Client: My target is a helix-turn-helix domain-containing protein from Bacteroidota: MTETGIHNKTADYSKLIRRMAADSRMLATHVSLFAALFVCWHHGGFASPFAVTRKKLMAYSRIASIATYHKCIKELDAFGYIRYQPSYHPIRGSLVYWPPG

The starting design is a 91-residue minibinder: SEEEKEEFKKELKEKIKEFLEILKGFIKKNSKEFQKEVKKFIKKLEKELKKLKKKYAKEKDPRIKFLIEILEMLILLAKFIYKKIKKRKKN

Predicted starting complex, target first:
Amino acid sequence: MTETGIHNKTADYSKLIRRMAADSRMLATHVSLFAALFVCWHHGGFASPFAVTRKKLMAYSRIASIATYHKCIKELDAFGYIRYQPSYHPIRGSLVYWPPG
Amino acid sequence: SEEEKEEFKKELKEKIKEFLEILKGFIKKNSKEFQKEVKKFIKKLEKELKKLKKKYAKEKDPRIKFLIEILEMLILLAKFIYKKIKKRKKN
């Protein structure tokens, strides 16, 4: 199935957010981190994938603990709200995809 | 119409800056004043959405439709944050 244009992707995002709002596993820190990802997505021109850094995401989400940050972003991935590709390359930063992207 | 699209992009950037300030307060704040601030922000976004939808009805520009969808997502996120703040409120 092939879809073109940015419009189809954003329609899926609304469904994604509605699903998240009903998900009892989503704590305040998950919500805050997801919202921070949205801000980073805007900064990157609404591209998919988009680059993120741990420092920026923690600052936007007000998550103070690196351990909490890693737990939360891995859980957003595991719950199916993002696809998180951590980077072992110091320059590129980590990449985030919106599902199914 | 290109100037109007650029104006909408600029206004969206400003609304995202306001949203970032809301987000920064979300973990730490739970006051009634903060809840009112978030609710006011949501109402501002809904007014802007209405304006964009009117323009889209006239122009049918895909770029305007994309901005509508982004703003709808921002409204949903802000409402989700508001709901979480309200659930944390204590007697």

What does the site look like?

Consultant: It is mostly helical and largely hydrophobic. Binder helix 1 runs along the target from A28 to F46 and reaches Y60 and R62. Binder helix 3 follows target I6 to A21 and also meets the target's aromatic F34, F38, W41 and F46. All structures and outcomes here are computed predictions, not measurements.

Client: Does E6->Q in the binder compromise binding relative to the start?

Consultant: No, predicted binding matches it. This helix 1 position has no stable target contact with either side chain. The start remains the parent, meaning the best design so far, on which each variant is built.

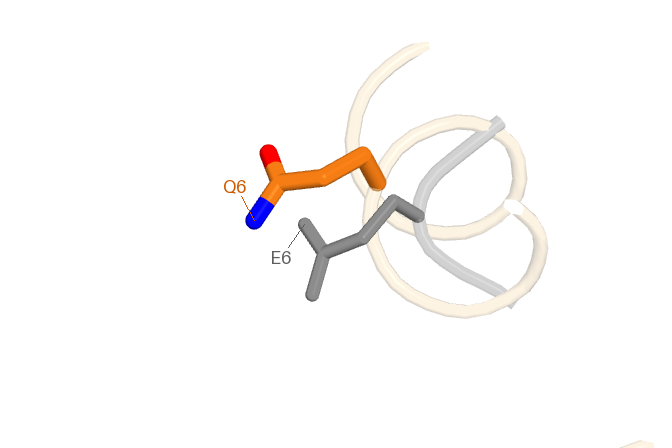
E6->Q, with the old side chain gray and the new one orange; target residues, otherwise blue, are too distant to draw. The close-ups each come from a single predicted structure, whose polar contacts are dashed; the text follows the consensus of the predictions, so the two can differ.

Client: Does the I70->V variant retain, exceed or fall short of the parent's binding?

Consultant: It is predicted to exceed it, and becomes the parent. On helix 3, I70 touches target W41 and F46, while valine, one carbon smaller, keeps only F46. It may fit more comfortably beside those rings, though the contacts alone don't explain the gain.

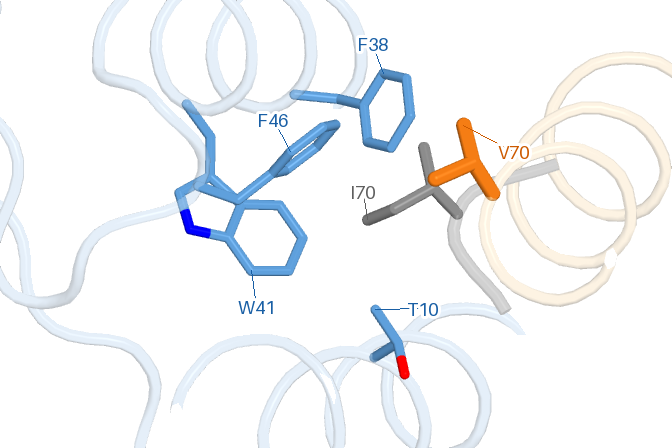
I70->V beside target T10, F38, W41 and F46.

Client: Does binding rise after L23->W?

Consultant: No, predicted binding falls sharply. L23, on helix 1, rests against target S32, A35 and A36, and with tryptophan no reliable complex emerges. Such small target residues let a helix approach closely, probably leaving no room for an indole ring.

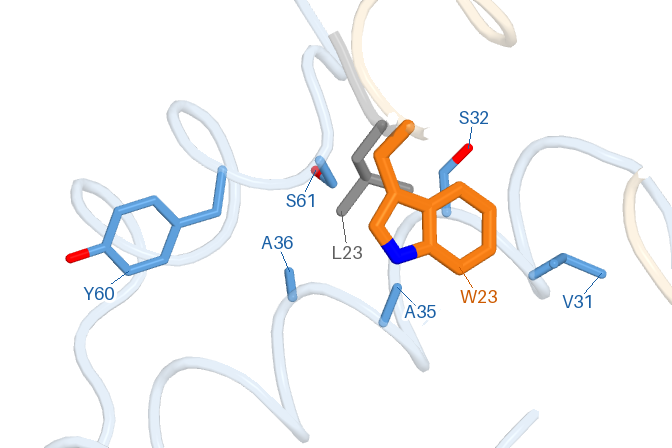
L23->W with target S32, A35, A36 and their neighbours.

Client: How does K24->E + L76->M look for binding?

Consultant: Very poor; modelled binding deteriorates greatly. In the parent, K24 on helix 1 touches target R62, and L76 on helix 3 lies against target I17. Glutamate near arginine sounds attractive, but the variant cannot be placed with confidence, and neither replacement can be blamed separately.

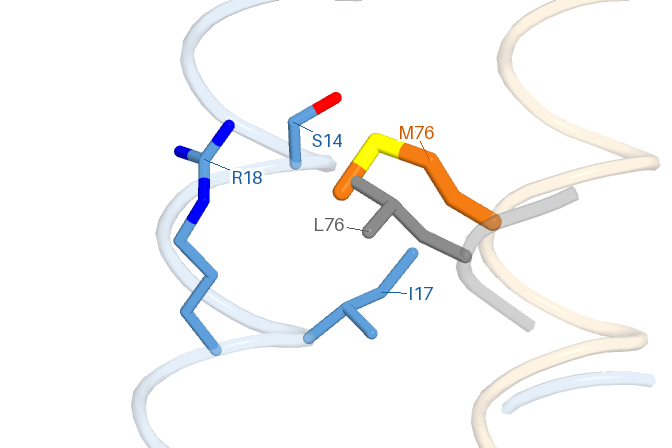
L76->M beside target S14, I17 and R18.

Client: What happens to binding if we go with I16->V + L20->Y?

Consultant: Very little in the prediction, so the parent stays. Both sit on helix 1. Valine keeps target V39 and H42 but loses F38, while tyrosine keeps target Y60 but loses V39. This stretch seems to tolerate some repacking.

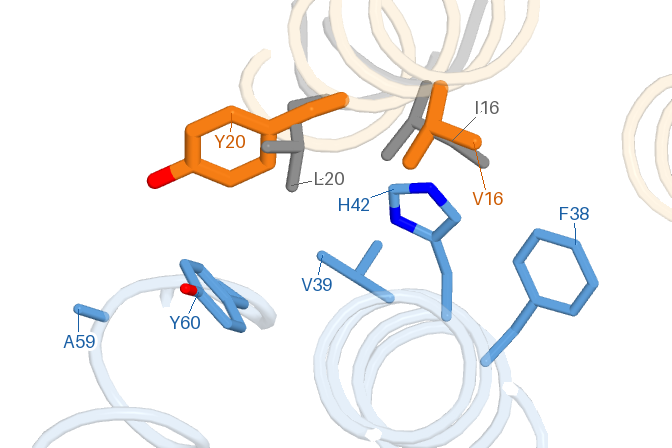
I16->V + L20->Y with target F38, V39, H42, A59 and Y60.

Client: Does E69->T + K84->I compromise binding?

Consultant: Yes, it is predicted to. On helix 3, the parent's E69 hydrogen-bonds to target H7, and K84 to the backbone of target M26. Threonine instead touches target T10, and isoleucine target V31. Trading hydrogen bonds for simple packing plausibly explains the loss, though each replacement's share is unknown.

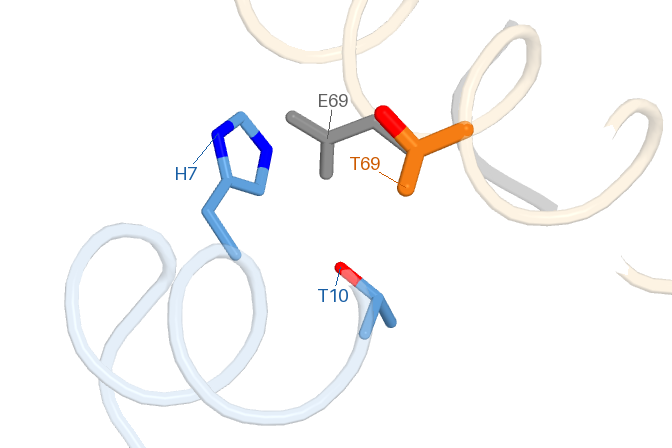
E69->T beside target H7 and T10.

Client: Does L23->T retain, exceed or fall short of the parent's binding?

Consultant: It falls far short in the prediction. Threonine keeps target A35 but loses S32 and A36, and binder F19, F26 and I27 also shed contacts. Its smaller size may matter, as may putting a hydroxyl in a packed spot with no evident hydrogen-bond partner on the target.

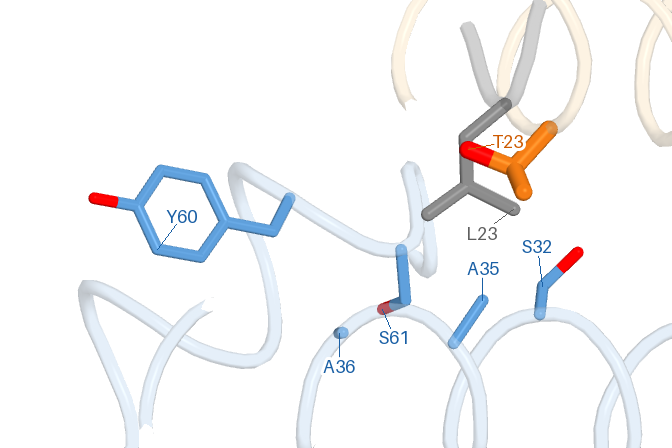
L23->T with target S32, A35, A36, Y60 and S61.

Client: Does binding rise after L12->Q + F26->L?

Consultant: No, it is expected to fall steeply, with no dependable bound arrangement. On helix 1, the parent's L12 meets target H42, and F26 covers target A28, V31 and S32. Glutamine adds polarity and leucine lacks the broad ring, so either could be responsible.

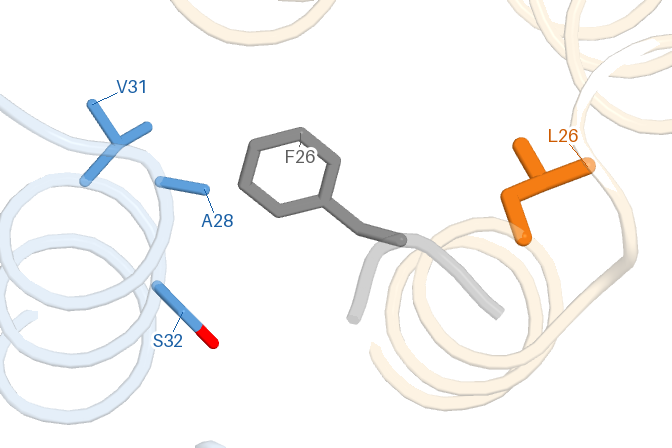
F26->L, with the variant overlaid on the parent's pose, near target A28, V31 and S32.

Client: How does F80->W look for binding?

Consultant: Poor; predicted binding deteriorates. F80, on helix 3, sits among target M20, A21 and V31. Tryptophan keeps these and adds target M26, but binder L12, I16 and L23 each lose contact with part of the site. The larger ring may gain locally while unseating helix 1.

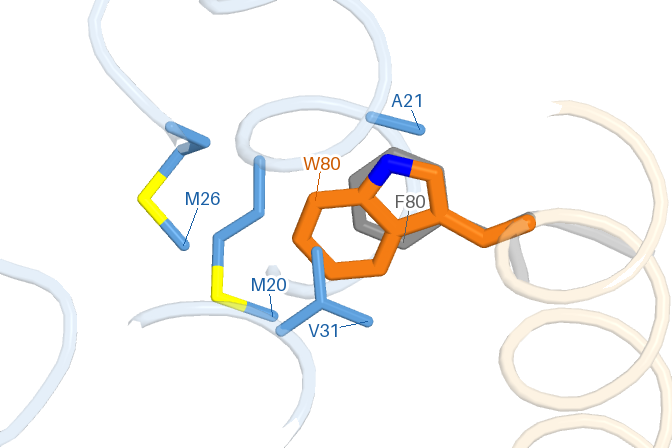
F80->W among target M20, A21, M26 and V31.

Client: What happens if we go with I27->Q?

Consultant: Computed binding is roughly unchanged, and the parent stays. I27, on helix 1, touches target A28, T29, S32 and R62. Glutamine keeps R62 and hydrogen-bonds to S32, which may offset the lost packing.

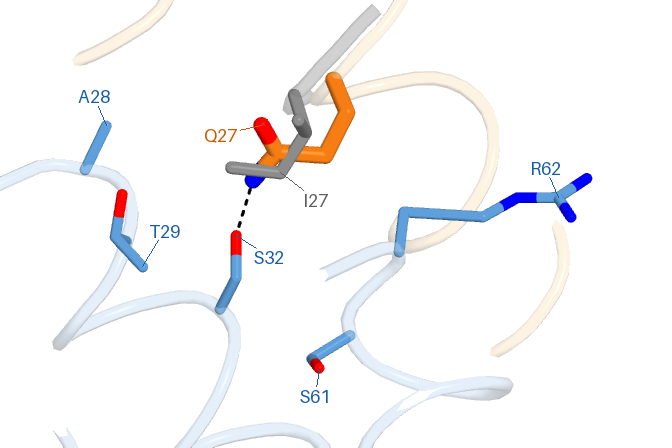
I27->Q with target A28, T29, S32, S61 and R62.

Client: Does L23->Y + P62->R compromise binding?

Consultant: Yes, severely in the prediction, which finds no convincing complex. Binder P62, on helix 3, has no lasting target contact, whereas L23 fits against target S32, A35 and A36. Crowding by tyrosine would echo the tryptophan result, but replacing the proline could contribute too.

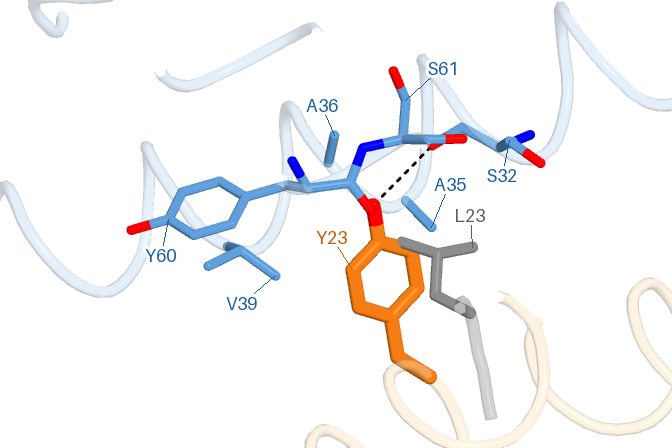
L23->Y with target S32, A35, A36 and their neighbours.

Client: Does F80->M retain, exceed or fall short of the parent's binding?

Consultant: It exceeds it by a large predicted margin, so M80 joins V70 in the parent. Methionine keeps target M20, A21 and V31 and also reaches I17 in this model. Given the tryptophan result, I infer that this hydrophobic patch suits a flexible chain better than a rigid ring.

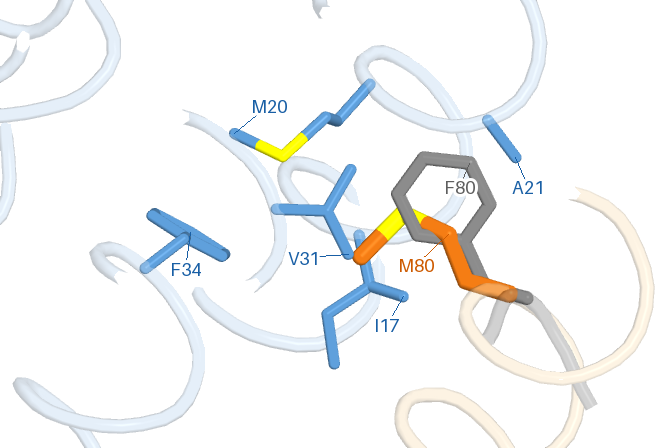
F80->M among target I17, M20, A21, V31 and F34.

Client: Does binding rise after F19->Y?

Consultant: No, modelled binding drops heavily, and the binder's placement becomes uncertain. F19, on helix 1, lies against target A35 and V39. Tyrosine adds only a hydroxyl, but those nonpolar side chains cannot hydrogen-bond to it, so burying it is probably costly.

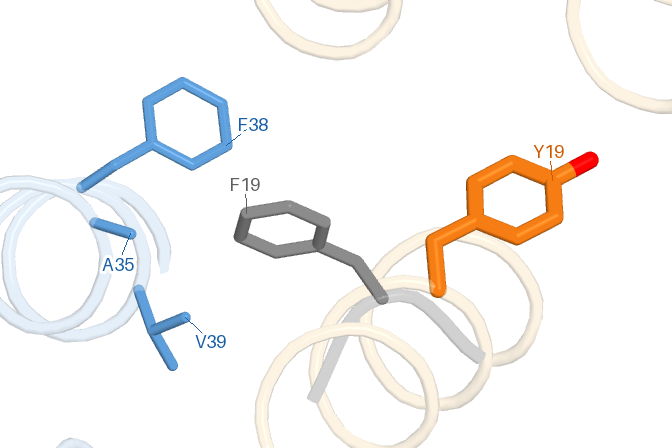
F19->Y, with the variant overlaid on the parent's pose, near target A35, F38 and V39.

Client: How does A78->V look for binding?

Consultant: Unremarkable, with predicted binding about level, so it isn't kept. Neither side chain at this helix 3 position consistently reaches the target, and the contact shifts elsewhere appear to have little net effect.

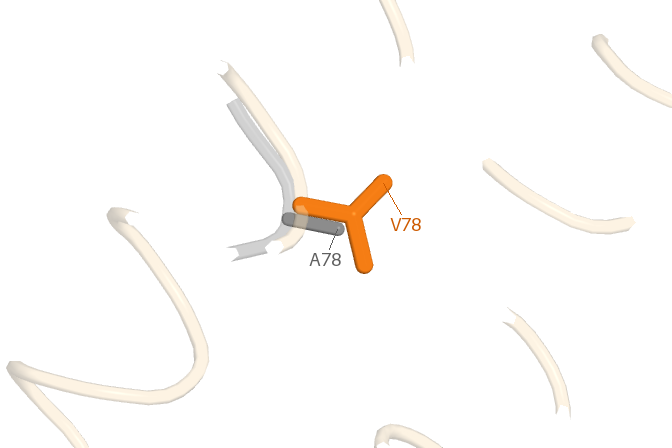
A78->V, with no target residue near enough to draw.

Client: What happens if we go with L12->Y + F26->G?

Consultant: Predicted binding gets much weaker. Position 12 trades target H42 for F46, while glycine gives up the ring's packing against target A28, V31 and S32. Glycine also tends to destabilize helices. I suspect position 26, although both variants that replace it also alter position 12.

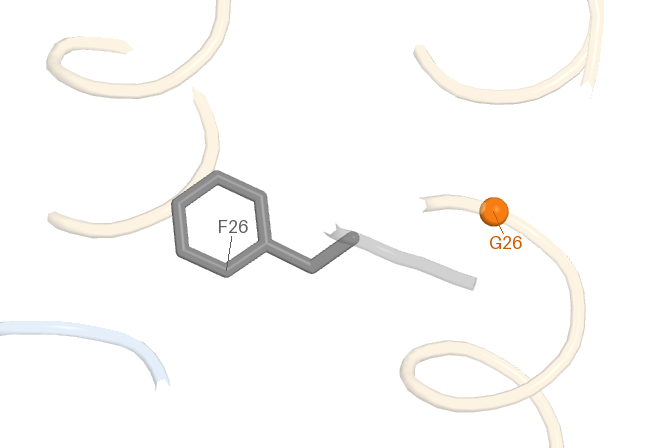
F26->G, with the parent overlaid on the variant's pose and no target residue near enough to draw.

Client: Does L23->V + K28->V compromise binding?

Consultant: No, it's a predicted improvement, and both enter the parent. V23 keeps target A35 while giving up S32, A36 and Y60. Further along helix 1, K28 has no persistent contact, but V28 rests against target R62. Removing a positive charge near that arginine may relieve repulsion. Valine is also about threonine's size, suggesting that polarity is threonine's problem at 23. Still, neither replacement can take the credit alone.

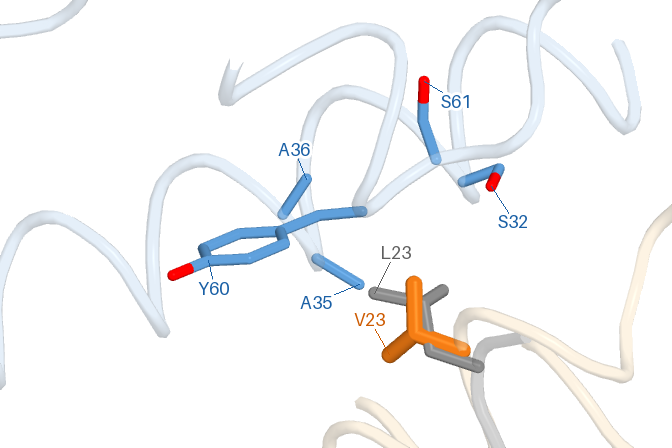
L23->V with target S32, A35, A36, Y60 and S61.

Client: Does I27->L retain, exceed or fall short of the parent's binding?

Consultant: It is predicted to retain it, so the parent stays. Leucine keeps target A28, T29 and S32 and adds I63, without evident benefit. As with glutamine, the position seems accommodating.

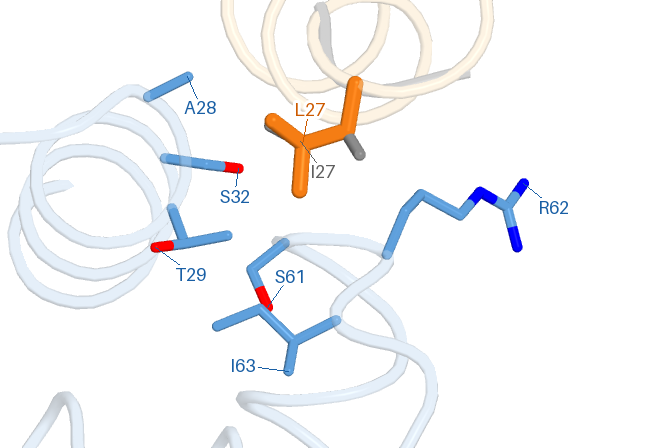
I27->L with target A28, T29, S32, I63 and their neighbours.

Client: Which design comes out best overall?

Consultant: The one carrying L23->V + K28->V + I70->V + F80->M. Its predicted binding is far better than the start's, and its interface is modelled with confidence: SEEEKEEFKKELKEKIKEFLEIVKGFIVKNSKEFQKEVKKFIKKLEKELKKLKKKYAKEKDPRIKFLIEVLEMLILLAKMIYKKIKKRKKN

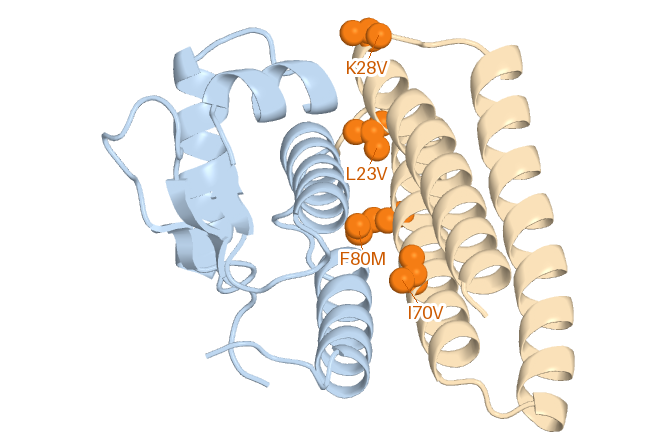
The whole final complex, with the target pale blue, the binder pale orange and side chains that differ from the start as orange spheres.

Client: So what does this target want from a binder?

Consultant: The predictions favor two helices presenting a closely fitted hydrophobic face. On binder helix 1, I16, F19 and L20 gather around target V39, an aliphatic residue at 23 meets target A35, and F26 covers target A28, V31 and S32. Valine at 28, beside target R62, is favored at least together with V23. On helix 3, M73, L74 and L77 meet target F38. The clearest preferences there are valine at 70 against target F46 and, above all, flexible methionine at 80 against target M20, A21 and V31. Binder E69 and K84 flank this face with hydrogen bonds, to target H7 and T10 and to the target's M26 backbone respectively.

Binder positions 6, 27 and 78 accept the replacements tried, as do 16 and 20 jointly. The predictions disfavor large rings or threonine at 23, a hydroxyl on the ring at 19, and tryptophan at 80. On paired evidence only, they also favor keeping L12 and F26, K24 and L76, and E69 and K84. Throughout, a side chain's fit and polarity appear to matter more than how much of the target it touches.